Engineer: The target is bacterial nitrous oxide reductase, possibly a single domain of it, and the binder is a 64-residue minibinder.

Target: MVRKARCARMKIYGWILLGWLGVLAFSGCGASENLPRIRYGEDACANCRMIINEPQFGCAIETPDGEFRKYDDFNCMFLDVEREKLTPKRYFVPNYHKPDEWLDGTQAFYVRADDLQTPMGSRVLAVPSREAAEQEAQRLKGKVLTFDEVRRELLGK

Starting binder: EVEKIIKKMKKEGIKVEKVKDGNMTYYSVEFEVKGKEYEFKVKDNEYALEELRNIFKKFKRLQQ

Computed backbone of the complex, before any changes:
């Protein structure tokens, strides 16, 4: 009579281990922060479908499910969030002076200027500090805006 | 050269249309591969040729 107690205990451990491994694997996979990567000249704006080609204006959001939506201009980003009723976990905006550097969009400072040409006509750039924004606003004869102010302006609110 | 790449794309069944939307002119590019639809808009400017070529390369890669 062959004892199956070892097989039965292995099955019980298999359930526990599978459950614990599943939880650990899930938690481990989700622990690292991902950054969006825009493939310039290849990726299309999620709002207007225009190819994203100017790194100084290419922005993105992260949705709660960890997906990224990419945009060619700030107005496209805010319009998409509004129209699609998105709830962005994070906003990513380029540092105008270092366009390969991501800024937290909610902490960045913005400059809007009539003569600044942008891919979709927002006429906005982003910088990491108020001091940098004041310098750009003086140079461009524009105005300095916070995240909430630039969002309201680009949405026509 | 833009016309040549557009002709090649159309031969492959890619829909390409020149569109005016207000003051902006762009190429609308649409195709379907393996049941998935793709849409791209390419401004009619100095980058248009490179961008159209990139879309065509993506199309060919997706068919593989």
């Amino acid at each position: 009579m062959v004892r199956k107690a070892r097989c039965a205990r292995m099955k019980i451990y298999g359930w526990i281990l599978l459950g614990w491994l599943g939880v650990l694997a899930f938690s481990g996979c989700g622990a690292s922060e991902n950054l969006p990567r825009i493939r310039y000249g290849e990726d299309a704006c999620a709002n207007c479908r225009m190819i994203i080609n100017e790194p100084q204006f290419g922005c993105a959001i992260e949705t709660p499910d960890g997906e990224f939506r990419k945009y060619d201009d700030f107005n496209c980003m805010f319009l998409d969030v509004e129209r699609e009723k998105l709830t962005p976990k994070r906003y990513f905006v380029p540092n105008y002076h270092k366009p390969d550097e991501w800024l937290d969009g909610t902490q960045a400072f913005y400059v809007r200027a009539d003569d600044l040409q942008t891919p979709m006509g927002s006429r906005v750039l982003a910088v990491p500090s108020r001091e940098a924004a004041e310098q750009e606003a003086q140079r461009l004869k524009g105005k300095v805006l916070t995240f909430d102010e630039v969002r309201r302006e680009l949405l026509g609110k | 050269e833009v016309e040549k790449i557009i002709k090649k794309m159309k031969k492959e069944g890619i829909k390409v249309e020149k569109v005016k939307d207000g003051n902006m002119t762009y190429y609308s590019v649409e195709f379907e591969v393996k049941g998935k639809e793709y849409e791209f808009k390419v401004k009619d400017n100095e980058y248009a040729l490179e961008e159209l070529r990139n879309i065509f390369k993506k199309f060919k890669r997706l068919q593989q």

Where do they meet?

Analyst: On target loops that include Gly41, Arg49, Met50, Ile51, Asn53 and Pro119. The binder's third strand pairs with the target backbone, flanked by its second strand and second helix. All structures and binding effects here come from computation, not measurement. Each variant is compared with the template, the best design so far.

Engineer: Gain, loss or no change from Phe40Tyr in the binder?

Analyst: A predicted gain, so this becomes the template. Either ring on the third strand rests against target Ala44 and Ile51. Tyrosine adds a hydroxyl, but the unchanged contacts don't explain the improvement.

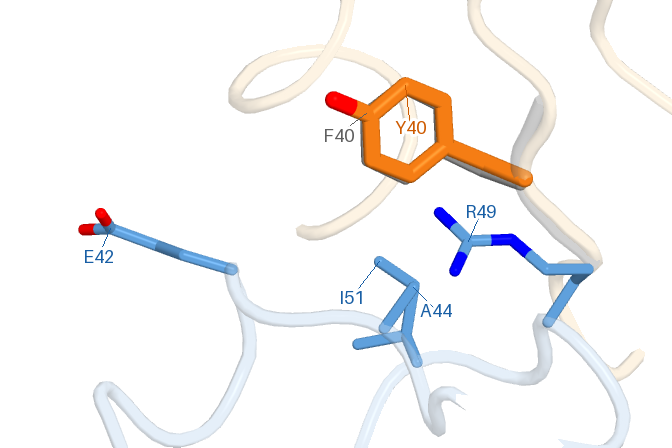
Phe40Tyr, with the old side chain gray, the new one orange, and target Glu42, Ala44, Arg49 and Ile51 blue. Dashes in these pictures mark polar contacts in a single prediction; some don't hold up in repeat predictions, and the text doesn't count them.

Engineer: How should Glu39Val with Val42His rank against the template?

Analyst: Far below it in predicted binding. On the third strand, Glu39 lies against target Arg49 and hydrogen-bonds to it through its backbone, while Val42 grazes target Met50 and Ile51. The variant cannot be placed reliably, and neither substitution can be blamed alone.

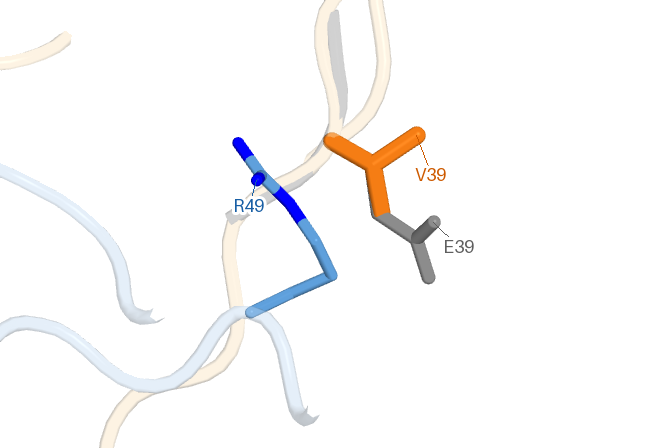
Glu39Val, overlaid on the template's pose, with target Arg49.

Engineer: What happens to binding with Met24Gln and Lys41Met?

Analyst: It is expected to deteriorate sharply. Binder Met24, on the second strand, touches target Met50. Binder Lys41 pairs backbone to backbone with target Arg49 and Ile51 and lies along Arg49 and Met50. No dependable arrangement emerges, perhaps because the packing around Met50 is disturbed.

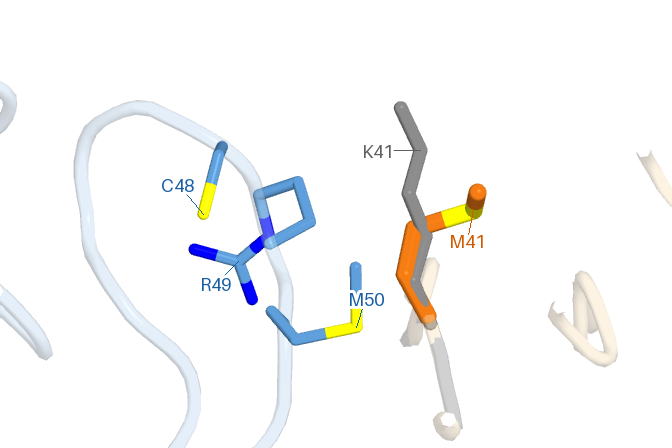
Lys41Met, overlaid on the template's pose, with target Cys48, Arg49 and Met50.

Engineer: Does Tyr47Gln do anything to binding at all?

Analyst: Not really, it's predicted to be neutral. On the second helix, tyrosine only brushes target Asn53, whereas glutamine hydrogen-bonds to it. That bond may merely replace one with water. The template keeps Tyr47.

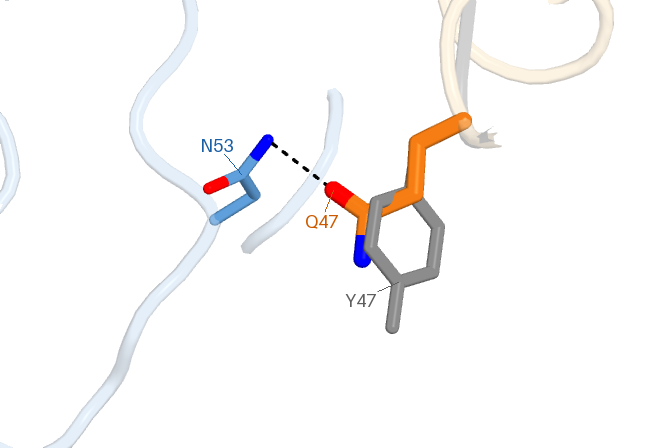
Tyr47Gln with target Asn53.

Engineer: Does Lys58Leu leave the target bound more firmly?

Analyst: No, far less firmly, as modelled. Lys58, on the second helix, sits near the similarly charged target Arg39. Leucine removes that apparent repulsion but finds no lasting contact. Elsewhere, binder Glu51 gains packing against target Asn53, and binder Glu39 loses its packing against target Arg49. These shifts don't readily explain so large a loss.

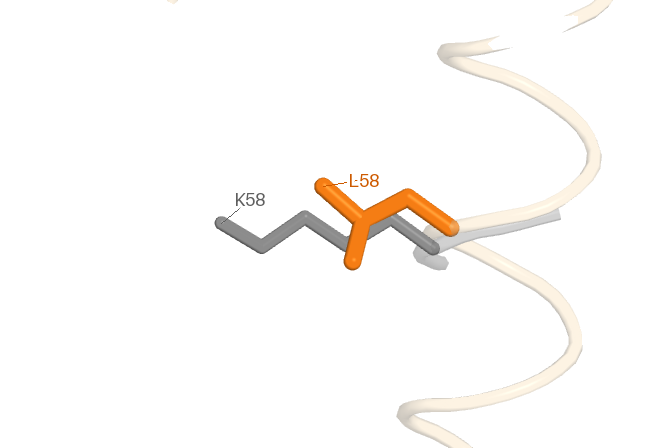
Lys58Leu, with no target residue near enough to draw.

Engineer: Is Asn54His a gain, a loss or no change?

Analyst: A large predicted loss. Asn54, on the second helix, hydrogen-bonds to the backbone of target Gly41 and touches target Glu42. With histidine the binder's placement is uncertain, which suggests that the bulkier ring cannot reproduce the small amide's fit.

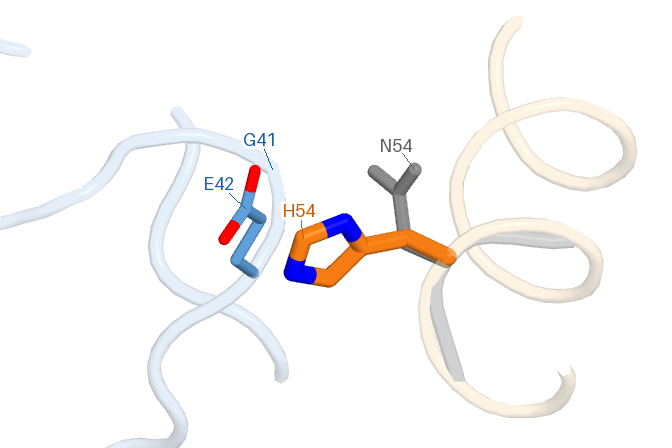
Asn54His, overlaid on the template's pose, with target Gly41 and Glu42.

Engineer: Where does Lys41Asn with Glu51Arg rank?

Analyst: Far below the template, by prediction, and without a trustworthy pose. Besides altering the pairing strand, it reverses the charge of binder Glu51, a second-helix residue that leans on target Ile51 and hydrogen-bonds to target Asn53. Either change could be responsible.

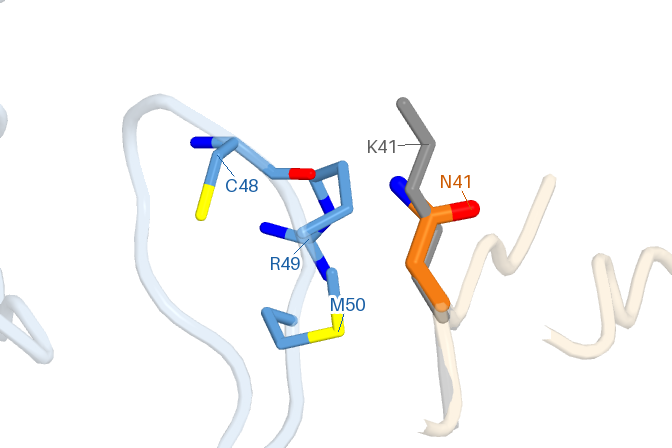
Lys41Asn, overlaid on the template's pose, with target Cys48, Arg49 and Met50.

Engineer: What happens when the binder carries only Lys41Gln?

Analyst: Predicted binding deteriorates greatly. Glutamine could in principle keep lysine's backbone bonds to target Arg49 and Ile51, yet no clear binding mode remains. The side chain therefore seems to matter, possibly through its packing along target Arg49 and Met50.

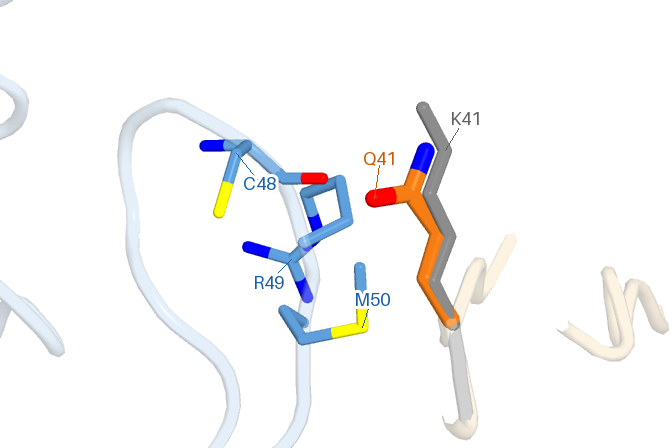
Lys41Gln, overlaid on the template's pose, with target Cys48, Arg49 and Met50.

Engineer: Do Glu51Gln and Arg61Lys together affect binding?

Analyst: Yes, they're predicted to weaken it. Glutamine drops glutamate's charge but keeps its contacts with target Ile51 and Asn53. Farther along the helix, Arg61 sits near target Arg39, while lysine has no consistent partner. The contacts reveal no obvious cause.

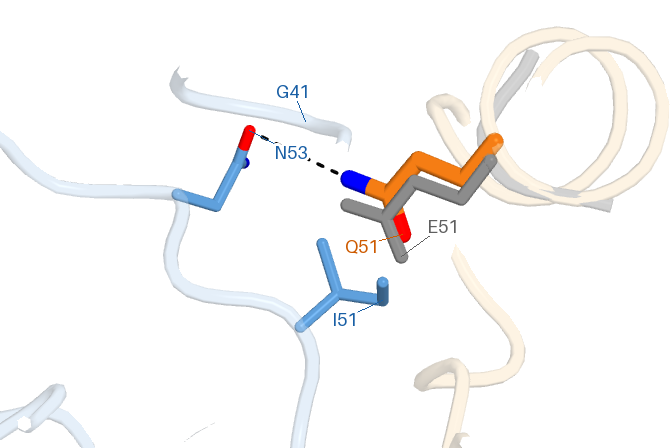
Glu51Gln with target Gly41, Ile51 and Asn53.

Engineer: I'm curious whether Glu51Trp holds the target more firmly than the template does.

Analyst: No, it is expected to hold far less firmly. Glutamate's contacts with target Ile51 and Asn53 give way to an ill-defined complex. Tryptophan's ring system is plausibly too bulky for this partly polar spot.

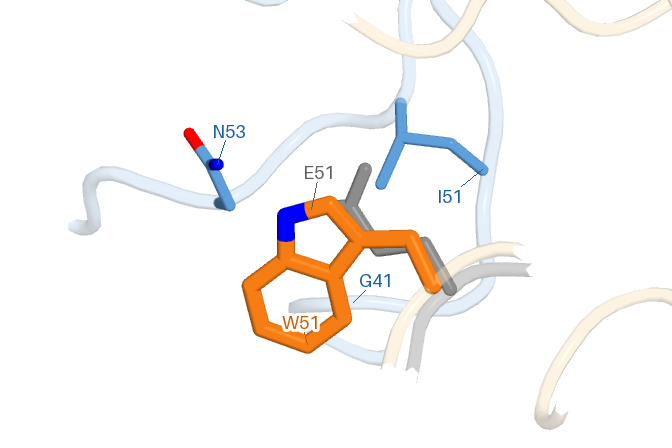
Glu51Trp with target Gly41, Ile51 and Asn53.

Engineer: Gain, loss or no change from Lys41Ile?

Analyst: A large computed loss, with no convincing placement. Isoleucine generally suits strands, but it is short, branched and uncharged. Since glutamine also fares badly, lysine's reach along target Arg49 and Met50, its charge, or both may be needed.

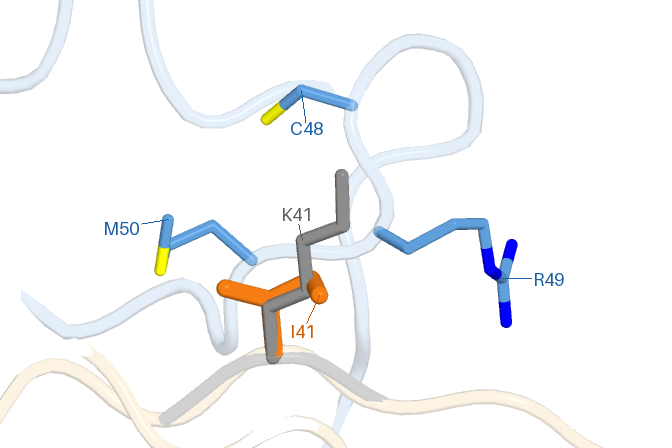
Lys41Ile, overlaid on the template's pose, with target Cys48, Arg49 and Met50.

Engineer: How does Lys4Arg with Lys43Arg rank?

Analyst: Above the template in predicted binding, so both carry forward. Position 4, on the first helix, has no regular target contact either way. On the third strand, Lys43 touches target Met50 and hydrogen-bonds to the backbone of target Pro119. Arginine keeps both and adds packing against Pro119, a bond to target Ile51's backbone and a salt bridge with target Asp72. Its broad charged tip may help, though this pair doesn't isolate it.

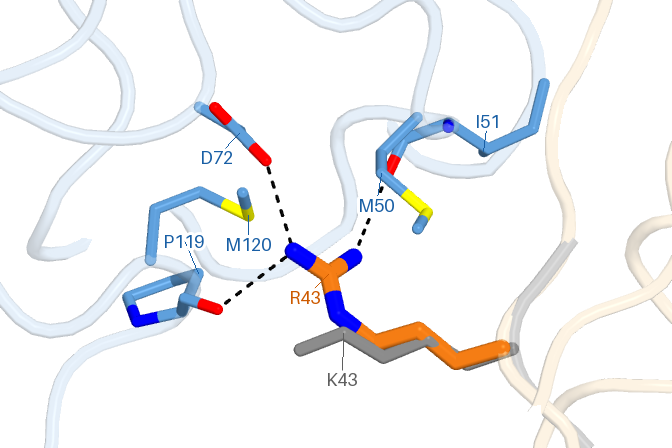
Lys43Arg with target Met50, Ile51, Asp72, Pro119 and Met120.

Engineer: What happens to binding with Val42Ala and Glu51Asn?

Analyst: It is predicted to improve, and both join the template. Alanine still skims target Met50 but no longer reaches target Ile51. Asparagine keeps glutamate's contacts with target Ile51 and Asn53. Binder Tyr47 now packs against target Asn53 and Glu54, binder Asn54 packs against target Gly41, and binder Lys58 is no longer near target Arg39. Together, the smaller side chains may let the helix settle better.

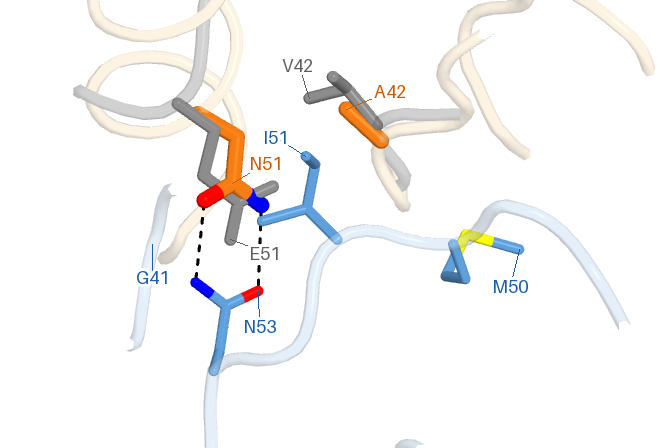
Glu51Asn and Val42Ala with target Gly41, Met50, Ile51 and Asn53.

Engineer: Does Asn51Glu with Ile55Lys do anything?

Analyst: Yes, it severely weakens modelled binding. Binder Asn51 and Ile55 both press on target Ile51 from the second helix, whereas the variant has no reliable pose. Glutamate is tolerated in earlier templates, so I suspect the lysine's charge beside that hydrophobic residue, although its effect isn't isolated.

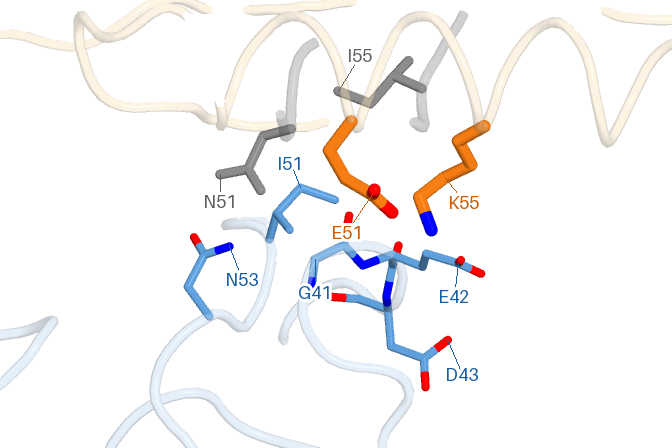
Asn51Glu and Ile55Lys, overlaid on the template's pose, with target Gly41, Glu42, Asp43, Ile51 and Asn53.

Engineer: Is the target bound more firmly with Arg43Lys?

Analyst: No, about as firmly, by prediction, and the template keeps arginine. Both residues touch target Met50 and bond to target Pro119's backbone, and lysine also packs against that proline. Arginine's salt bridge is already absent in this template, which cautions against crediting it for the earlier gain.

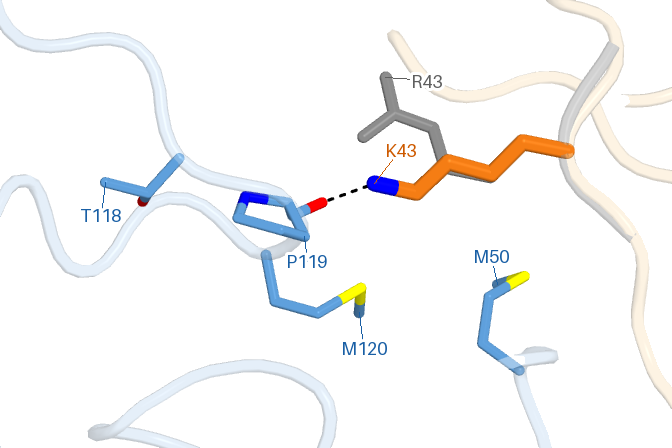
Arg43Lys with target Met50, Thr118, Pro119 and Met120.

Engineer: Gain, loss or no change from Lys41Tyr with Ala42Pro?

Analyst: A large predicted loss, leaving the binder's position unresolved. Tyrosine replaces the lysine lying along target Arg49 and Met50. Binder Ala42 hardly meets the target, but proline lacks a backbone amide hydrogen and could distort the pairing strand. Both may contribute.

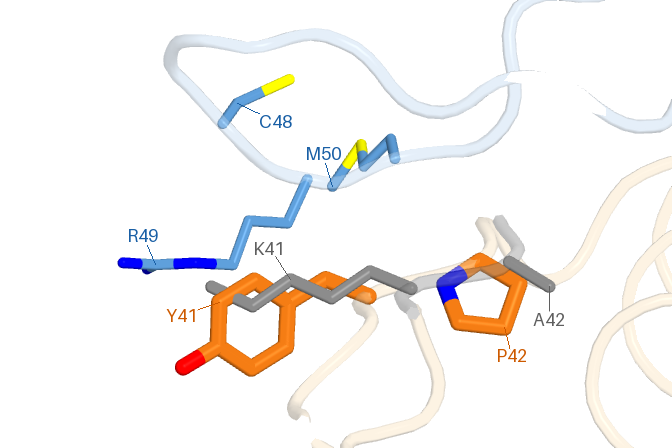
Lys41Tyr and Ala42Pro with target Cys48, Arg49 and Met50.

Engineer: How should Tyr26Lys with Asn51Ala rank?

Analyst: Below the template in predicted binding, and in a different pose. Tyr26, on the second strand, covers target Met50, whereas lysine bonds to target Gly41's backbone and touches target Ile51. Binder position 51 moves from target Ile51 and Asn53 to Arg49 and Met50. Losing both a ring and a hydrogen-bonding amide may permit the rearrangement.

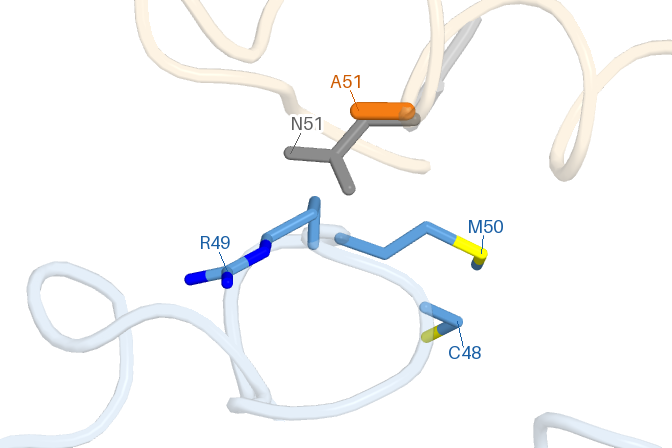
Asn51Ala, with the old binder overlaid on the new pose, and target Cys48, Arg49 and Met50.

Engineer: Which design is best overall?

Analyst: The one carrying Lys4Arg, Phe40Tyr, Val42Ala, Lys43Arg and Glu51Asn. It is predicted to bind far better than the starting design, with a confidently modelled interface.

Final binder: EVERIIKKMKKEGIKVEKVKDGNMTYYSVEFEVKGKEYEYKARDNEYALENLRNIFKKFKRLQQ

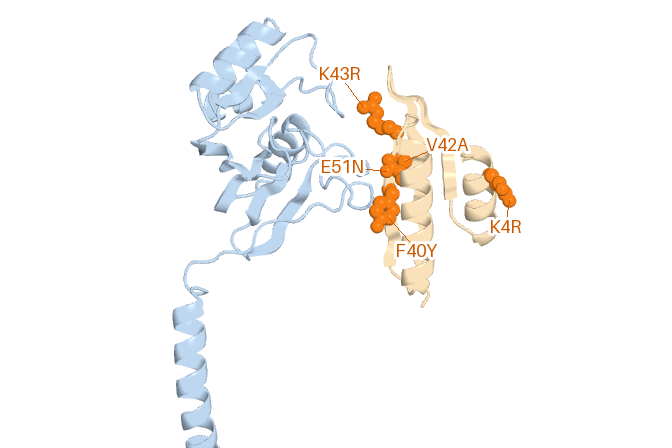
The final complex, with the target pale blue, the binder pale orange, and side chains that differ from the start as orange spheres.

Engineer: What does this target want from a binder?

Analyst: The predictions favor a strand paired with the backbone of target Arg49 and Ile51, carrying Tyr40 and Lys41, with arginine or lysine at 43 reaching target Pro119. Hydrophobic binder side chains surround the pairing: Met24 and Tyr26 cover target Met50, and Ile55 meets target Ile51. On the helix, they favor small amides: Asn54 for target Gly41's backbone, and Asn51, accompanied by Ala42 on the strand, for target Asn53.

They argue against replacing binder Lys41, putting bulky rings at 51 or 54, or using leucine at 58 to remove an apparent repulsion. Proline at 42 and lysine at 55 also look risky, though that evidence comes only from paired substitutions.